The target is a YbaK/EbsC family protein from Sutterella: MSHEAVRDWLTARGFGDRVHRFEKPSSTVELAAEAIGVEPERIAKTMAIIGPDGPVLVVAAGDRRLDGGKFKRTFHFKPHFIAPAEVEDLVGHAPGGVCPFGVKEGVPVWLDVSLKAYETVWPACGDGTSGAELTPDEMERATDYKGWVDVTRPPAAPAATNPAVG

The starting design is an 80-residue minibinder: MSKIEKFLEILEIIIEKAKKGEPLDFEDANALINIANEDDEFNDYFDLVEYFSSEGYPSPIGENGLKILEKAYEKLKKKQ

Predicted structure:
Amino acid sequence: MSHEAVRDWLTARGFGDRVHRFEKPSSTVELAAEAIGVEPERIAKTMAIIGPDGPVLVVAAGDRRLDGGKFKRTFHFKPHFIAPAEVEDLVGHAPGGVCPFGVKEGVPVWLDVSLKAYETVWPACGDGTSGAELTPDEMERATDYKGWVDVTRPPAAPAATNPAVG
Amino acid sequence: MSKIEKFLEILEIIIEKAKKGEPLDFEDANALINIANEDDEFNDYFDLVEYFSSEGYPSPIGENGLKILEKAYEKLKKKQ
Repeated sequence: MSHEAVRDWLTARGFGDRVHRFEKPSSTVELAAEAIGVEPERIAKTMAIIGPDGPVLVVAAGDRRLDGGKFKRTFHFKPHFIAPAEVEDLVGHAPGGVCPFGVKEGVPVWLDVSLKAYETVWPACGDGTSGAELTPDEMERATDYKGWVDVTRPPAAPAATNPAVG
Repeated sequence: MSKIEKFLEILEIIIEKAKKGEPLDFEDANALINIANEDDEFNDYFDLVEYFSSEGYPSPIGENGLKILEKAYEKLKKKQ
């Protein structure tokens, strides 16, 4: 059901023809990258986090990790990930299809600046077998986003330039 | 039982099921997420918790997910 809601949502905003169905599963970042034929960082993954006023979604490039310190400085609460048993009730999408489109009313969507590194990115479209190719500017128009945030960091860098922090 | 020991016990169960191709038990994932949410001691394992919640809660867990789980398990086991 959430894929149909996503298609309706995107159609209402002029993006209904951007939805692609894949022959292979796309329910994780790695599976989506394989199904599409792009690098994992071009997958736009949606992180579902519980806040003091309810769920919050943050969309970021697929290789990014949520930075707890940046998150706390930006949102003023510690990020707590929503458990799989609760995600559909809280955000309107089942596990494997969480995306920033057609979400439950009142769930804020934030876009992470990591998405701007790429000409296009691939968010999911409500199930584990679909996605849409959108520019960062199109992500703004395709979602009811609240703003751009900087709350992620890249995977650990090689020791020469950015030693791991424990 | 310490929080580290509880986390390891639950993680072992999840890894064993993943190796067998069995569905992820969401009660086990919930328990891991709750422990990590409550205690900053587990901040180093944030990408494990992130994997469950933001990667689509795969059920069953695939090969890449199993690598993430096993890496986290070995790292945490060395702290014992």

The site on the target includes a nonpolar stretch around Phe81, Ala83 and Pro84, the positively charged Lys45, Arg65 and Lys78, and a region around Val29 and Pro95. The binder meets it mainly with its second and third helices and the loops that follow them. Every structure and outcome here is computed, with a predicted interface score standing in for an experiment. Each candidate is compared with the parent sequence, the best design up to that point.

## Candidate 1: helices 2 and 3

What does Asn30Ser + Asn43Asp + Phe46Gly + Glu55Asp do to the starting design? It gives a better predicted binder, which becomes the parent sequence. Ser30 trades packing on the target's Ala83 for a hydrogen bond to the Ala85 backbone. Asp43 forms a salt bridge with the target's Lys78, which the neutral asparagine only grazed.

The shorter Asp55 keeps its salt bridge to the target's Lys45, adds one to Arg65 and makes a backbone hydrogen bond with Val29. Gly46 gives up packing on the target's Leu66, Pro79 and Phe81. The new polar contacts may outweigh that loss, though no substitution can be credited alone.

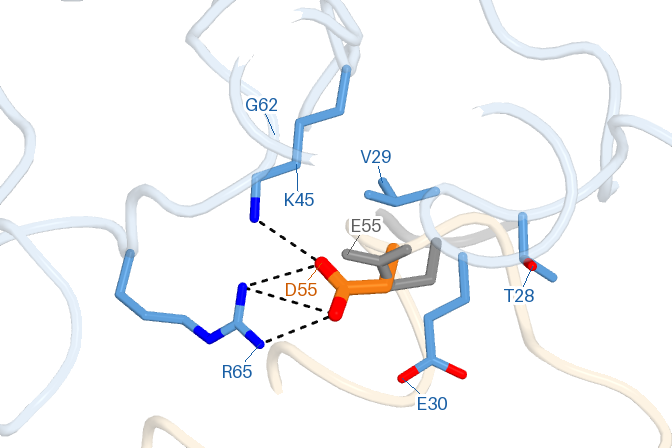
Glu55Asp near the target's Val29, Lys45 and Arg65, with the old side chain gray, the new one orange and target residues blue. In every panel, a dashed line is a polar contact in that particular model; some don't hold up in repeat predictions, and the text doesn't count them.

## Candidate 2: positions 40, 50, 53 and 68

How does Asp40Arg + Glu50Lys + Ser53Met + Ile68Met fare? It is far inferior by the score, and the complex cannot be modelled with confidence. In the parent sequence, Asp40 pairs with the target's Lys78 and Glu50 with its Lys45, so reversing both charges probably turns attraction into repulsion. Methionine may also be too large where Ser53 rests on the target's Phe81. Position 68 had no lasting contact to lose.

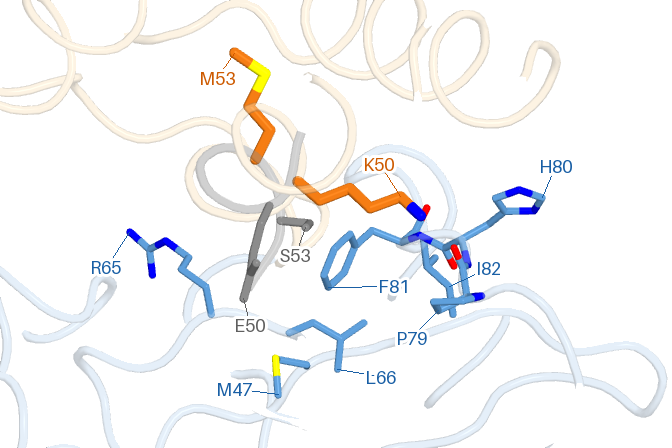
Glu50Lys and Ser53Met laid onto the parent's pose, near the target's Met47, Arg65 and Phe81.

## Candidate 3: helices 2 and 3 and a loop

What comes of Ile33Val + Phe52Ile + Ser54Val + Ser59Ala? This candidate is superior by the score, and all four substitutions carry forward. The clearest change is at binder position 54, where valine packs on the target's Met47 and Phe81, which serine hardly reached. A nonpolar side chain suits those neighbours and may explain the gain. Val33 retains the contact with the target's Ala83, while Ile52 and Ala59 only skim the surface.

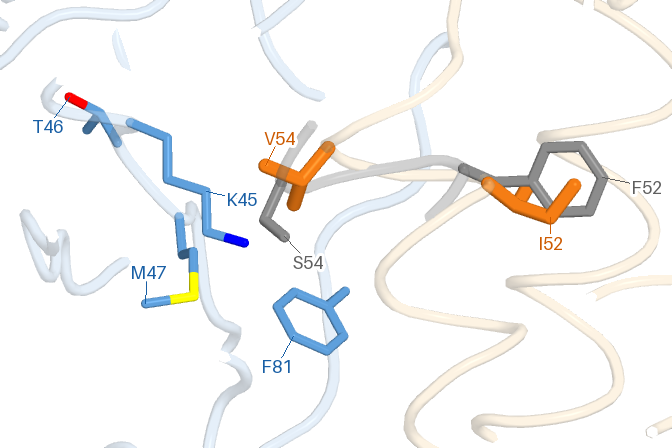
Ser54Val and Phe52Ile, with the target's Lys45, Met47 and Phe81.

## Candidate 4: the loop after helix 2

What happens with Asp40Ala alone? The result is a far poorer predicted binder, with no reliable placement on the target, and it is dropped. Alanine removes the carboxylate that pairs with the target's Lys78 while adding neither bulk nor an opposing charge. That points to the salt bridge as an anchor, although the aspartate could also help shape its own loop.

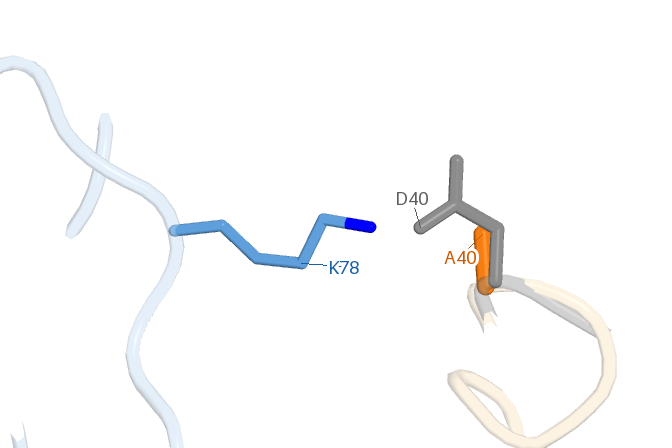
Asp40Ala laid onto the parent's pose, beside the target's Lys78.

## Candidate 5: early in helix 2

How does Phe26Lys compare? It makes a better predicted binder and the next parent sequence. Phenylalanine in the preceding design packs only on the target's Ala85, whereas lysine lies against both Pro84 and Ala85. Its flexible carbon chain can plausibly cover that surface while leaving the charged tip in water. Elsewhere, the binder's Pro58 gains contact with the target's Gly96, and its Glu50 loses a salt bridge to Arg65.

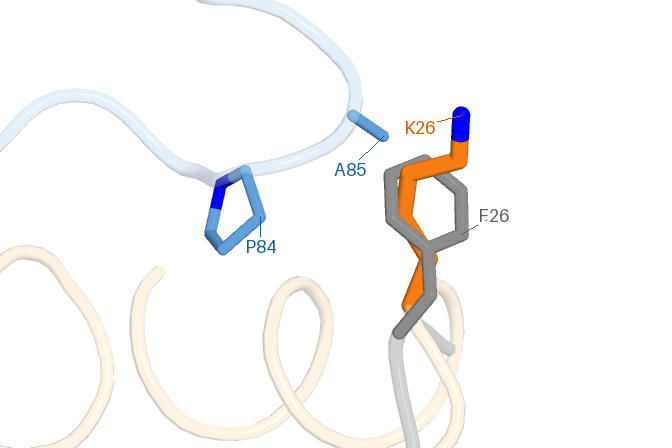
Phe26Lys beside the target's Pro84 and Ala85.

## Candidate 6: helix 2 and two loops

What is the effect of Ser30Leu + Asp40Trp + Tyr57Leu + Pro58Asn? By the score it is far inferior, so the parent sequence stays. Leu30 packs on the target's Glu86 but cannot make serine's hydrogen bond to Ala85. Trp40 forfeits the salt bridge to the target's Lys78, and Leu57 holds Pro84 but loses Pro95. Asn58 adds hydrogen bonds to the target's Ser27 and Gly96 without rescuing the design. Given candidate 4, losing Asp40 may be enough to explain this.

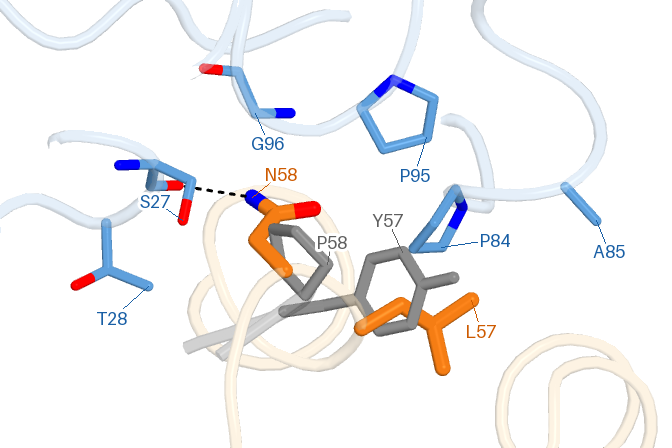
Pro58Asn and Tyr57Leu near the target's Ser27, Pro84, Pro95 and Gly96.

## Candidate 7: positions 37, 43, 54 and 57

Where does Asn37Leu + Asp43Lys + Val54His + Tyr57Val land? It is a much poorer predicted binder and is set aside. Leu37 packs on the target's Ile50 and His80 but loses asparagine's hydrogen bond to the Phe81 backbone. Lys43 no longer engages the target's Lys78, as expected of like charges. His54 leaves the target's Met47 and Phe81 for Lys45 and the Thr46 backbone. Val57 still reaches both target prolines, so the other three substitutions are likelier causes.

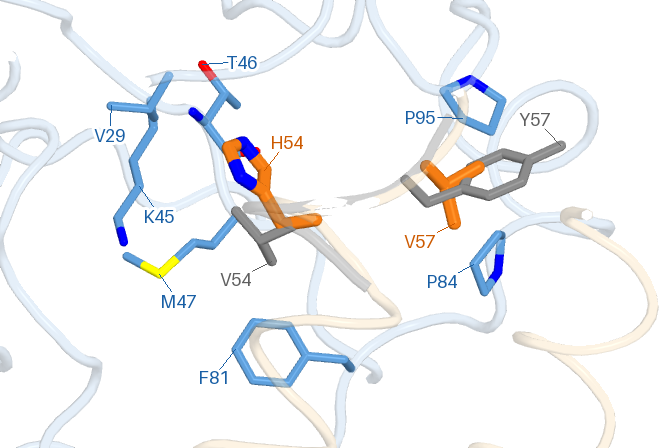
Tyr57Val and Val54His near the target's Lys45, Met47, Phe81, Pro84 and Pro95.

## Candidate 8: positions 37, 40 and 59

How does the design respond to Asn37Tyr + Asp40Phe + Ala59Glu? It becomes far inferior by the score, and none of the three is kept. Glu59 gains a hydrogen bond to the target's Ser27 and packs on Thr28 and Leu31. However, Tyr37 loses the hydrogen bond to the target's Phe81 backbone, Phe40 finds no stable partner, and even the unchanged Asp43 lets go of Lys78. Losing both salt bridges to that lysine probably outweighs the new contacts.

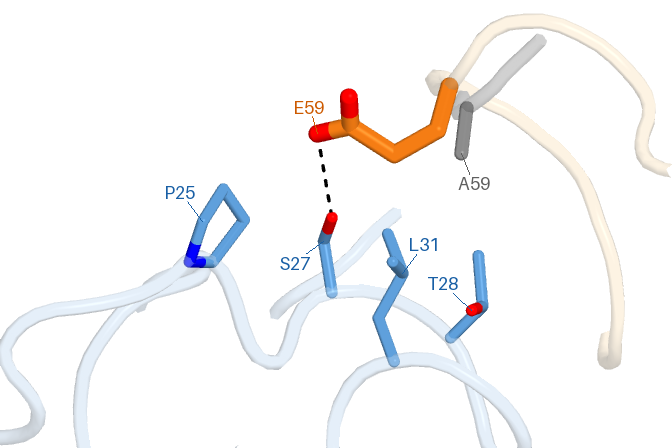
Ala59Glu near the target's Ser27, Thr28 and Leu31.

## Candidate 9: helix 3 and its flanking loops

What does Asp43Ser + Glu50Arg + Ala59Ser produce? A far poorer predicted binder results, leaving the parent sequence in place. Ser43 loses the salt bridge to the target's Lys78. Glu50 had paired with the target's Lys45, packed on Arg65 and Phe81, and hydrogen bonded to the Leu66 backbone; arginine retains only Phe81. Ser59 remains peripheral.

The binder also shifts, and its Asp47 and Asp55 lose salt bridges to the target's Arg153 and Arg65. A positive charge in this basic region is a plausible cause.

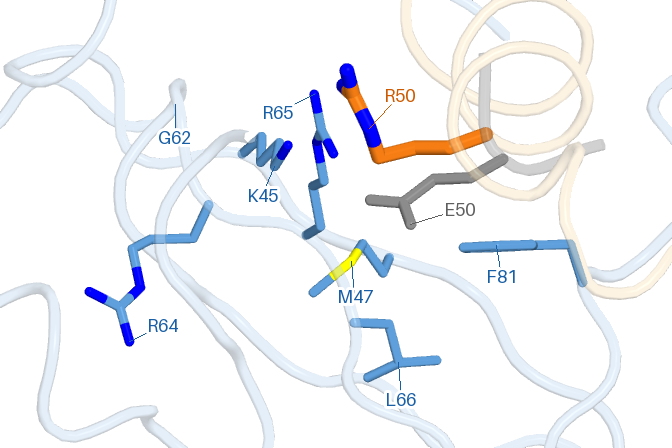
Glu50Arg among the target's Lys45, Arg65, Leu66 and Phe81.

## Candidate 10: three aromatic side chains

What follows from Ala29Trp + Tyr57Trp + Ala59Tyr? The candidate is far inferior by the score and goes no further. Trp29 hardly meets the target's Pro84, just like alanine. Trp57 keeps the target's Pro95 but loses Pro84, and Tyr59 rests on Ser27. Meanwhile, the binder's Asp55 loses both salt bridges and its Val54 leaves the target's Met47, suggesting that the added bulk unsettles the end of helix 3.

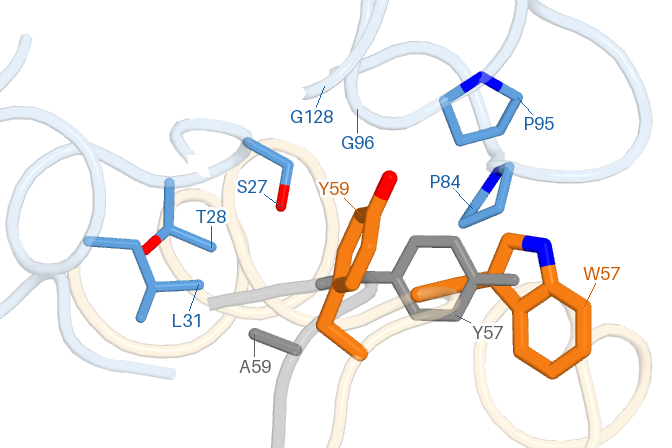
Tyr57Trp and Ala59Tyr near the target's Ser27, Pro84 and Pro95.

## Candidate 11: three helices

And what of Ile15Met + Asp28Leu + Ser53Ala? This is a better predicted binder, and it takes over as the parent sequence. Binder positions 15 and 28 make no sustained target contact before or after, and Ala53 packs on the target's Phe81 as serine did. The contacts therefore do not explain the gain. Alanine favors helices and suits an aromatic neighbour, but its contribution is not isolated.

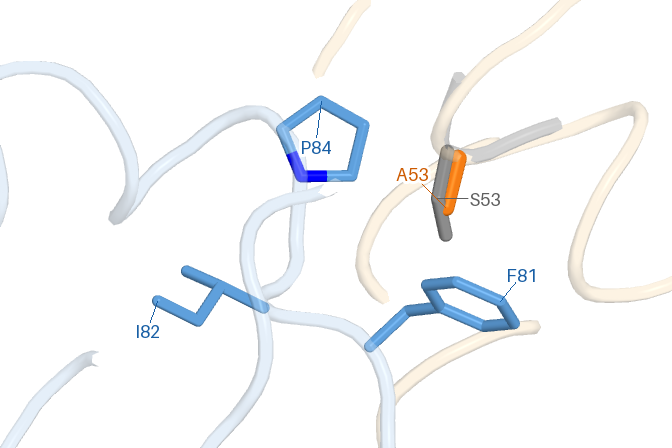
Ser53Ala beside the target's Phe81, Ile82 and Pro84.

## Candidate 12: within helix 3

Does Tyr51Phe matter? The score is about level, and the parent sequence stands. Neither ring holds a contact with the target, so the hydroxyl appears dispensable. The binder's Glu50 gains a salt bridge to the target's Arg65, with no evident benefit.

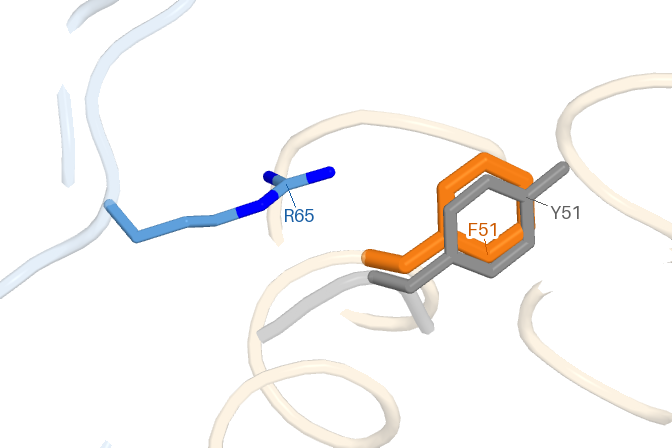
Tyr51Phe with the target's Arg65.

## Candidate 13: within helix 1

What difference does Ile14Leu make? Predicted binding is essentially unchanged, and the substitution is not adopted. Binder position 14 lies away from the interface, where exchanging similar nonpolar side chains would be expected to do little.

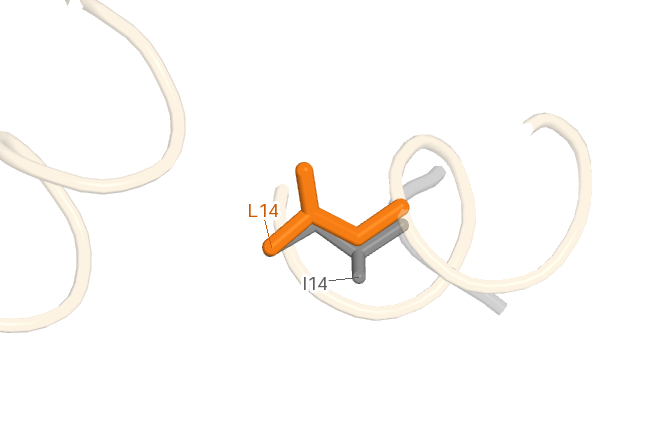
Ile14Leu, with no target residue close enough to be drawn.

## Candidate 14: the end of helix 3

How does Ile52Thr + Gly56Phe + Tyr57Trp turn out? It is inferior by the score and is discarded. Thr52 and Phe56 only brush the target, like their predecessors, and Trp57 this time packs on both Pro84 and Pro95. The neighbouring binder residue Pro58, however, loses the target's Pro95 and Gly96. Replacing a flexible glycine and enlarging the adjacent ring may distort this turn.

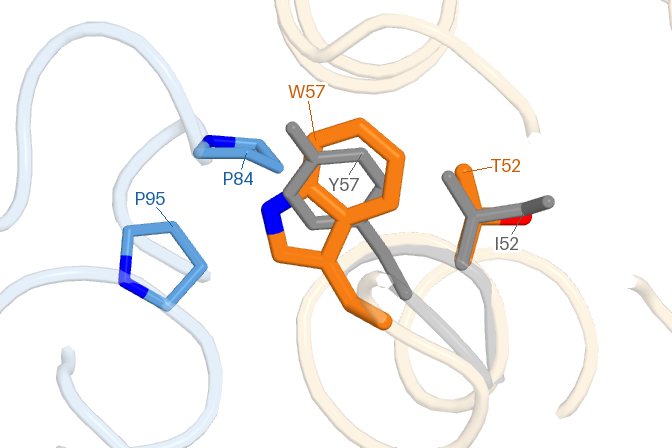
Tyr57Trp and Ile52Thr near the target's Pro84 and Pro95.

## Candidate 15: helices 3 and 4

What does Tyr51Phe + Asn64Lys + Lys79Arg change? The candidate is comparable by the score, so the parent sequence is retained. Lys64 forms a salt bridge with the target's Glu30, which asparagine scarcely met, while Phe51 and Arg79 stay out of contact. A charge pair at the rim may add little because water competes for both partners.

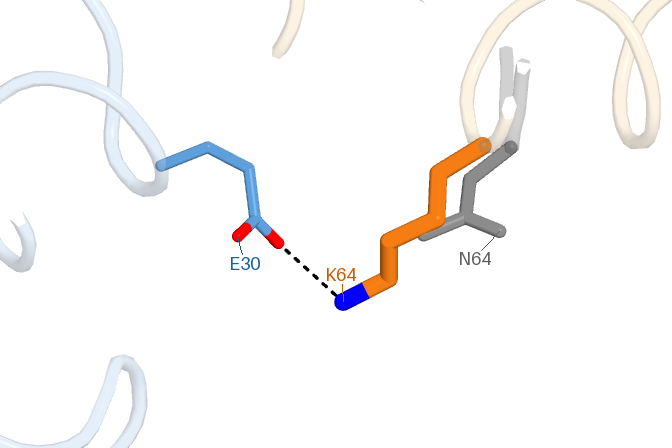
Asn64Lys beside the target's Glu30.

## Candidate 16: positions 29, 37, 43 and 50

What is the result of Ala29Ser + Asn37Ala + Asp43Glu + Glu50Asp? It is a far poorer predicted binder and is not kept. Ser29 remains marginal, and both acidic substitutions preserve their salt bridges, Glu43 to the target's Lys78 and Asp50 to its Lys45. Yet Ala37 loses the hydrogen bond to the target's Phe81 backbone, and the shorter Asp50 loses the one to Leu66. Glu43 also gives up packing on that Lys78. Charge alone seems insufficient when reach and geometry change.

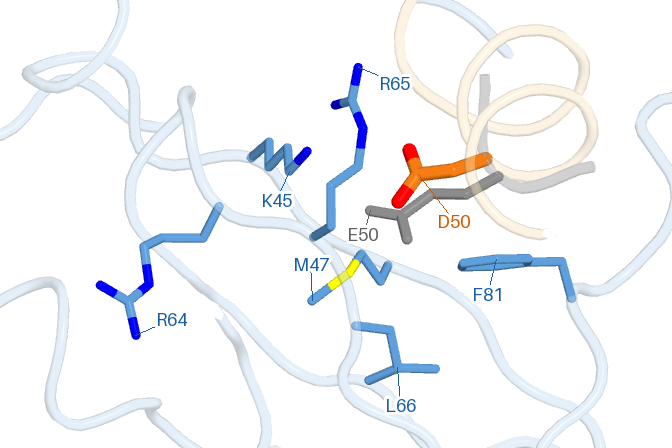
Glu50Asp among the target's Lys45, Arg65, Leu66 and Phe81.

Candidate 11 is the best design overall, combining the substitutions of candidates 1, 3, 5 and 11. It is far superior to the start by the score, and its interface is predicted with confidence.

Its sequence is: MSKIEKFLEILEIIMEKAKKGEPLDKELASALVNIANEDDEFDDYGDLVEYIAVDGYPAPIGENGLKILEKAYEKLKKKQ

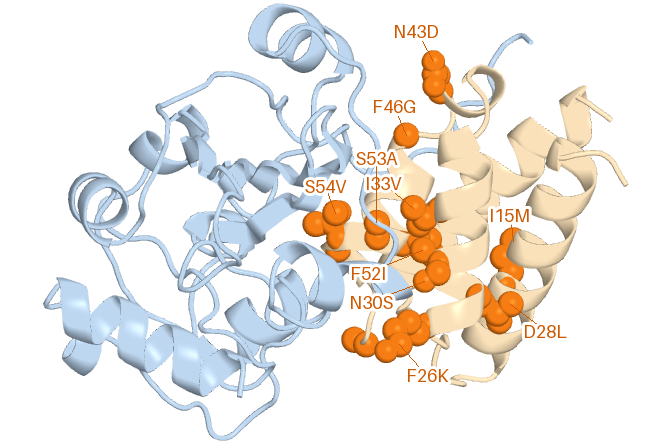
The whole final complex, with the target pale blue, the binder pale orange and side chains that differ from the start as orange spheres.

The predictions favor a binder that meets this target's positive charges with acids: Asp40 and Asp43 for the target's Lys78, Glu50 for Lys45, Asp55 for Lys45 and Arg65, and Asp47 for Arg153. The evidence is firmest for Asp40, the only one changed alone. They also favor side chains that hydrogen bond to the target's backbone, with Ser30 reaching Ala85, Asn37 reaching Phe81 and Glu50 reaching Leu66.

For packing, the preferred design places the compact, nonpolar Val33, Ala53 and Val54 against the target's Ala83, Phe81 and Met47. Its Lys26 lies along the target's Pro84 and Ala85, while Tyr57 and Pro58 cover the surface from Pro84 to Pro95 and Gly96.

The changes to avoid, by these predictions, are removing or reversing the charges at binder positions 40, 43 and 50, giving up backbone hydrogen bonds, and adding large aromatic side chains around positions 56 to 59. Most of those warnings rest on grouped substitutions, so they are less certain for any single position.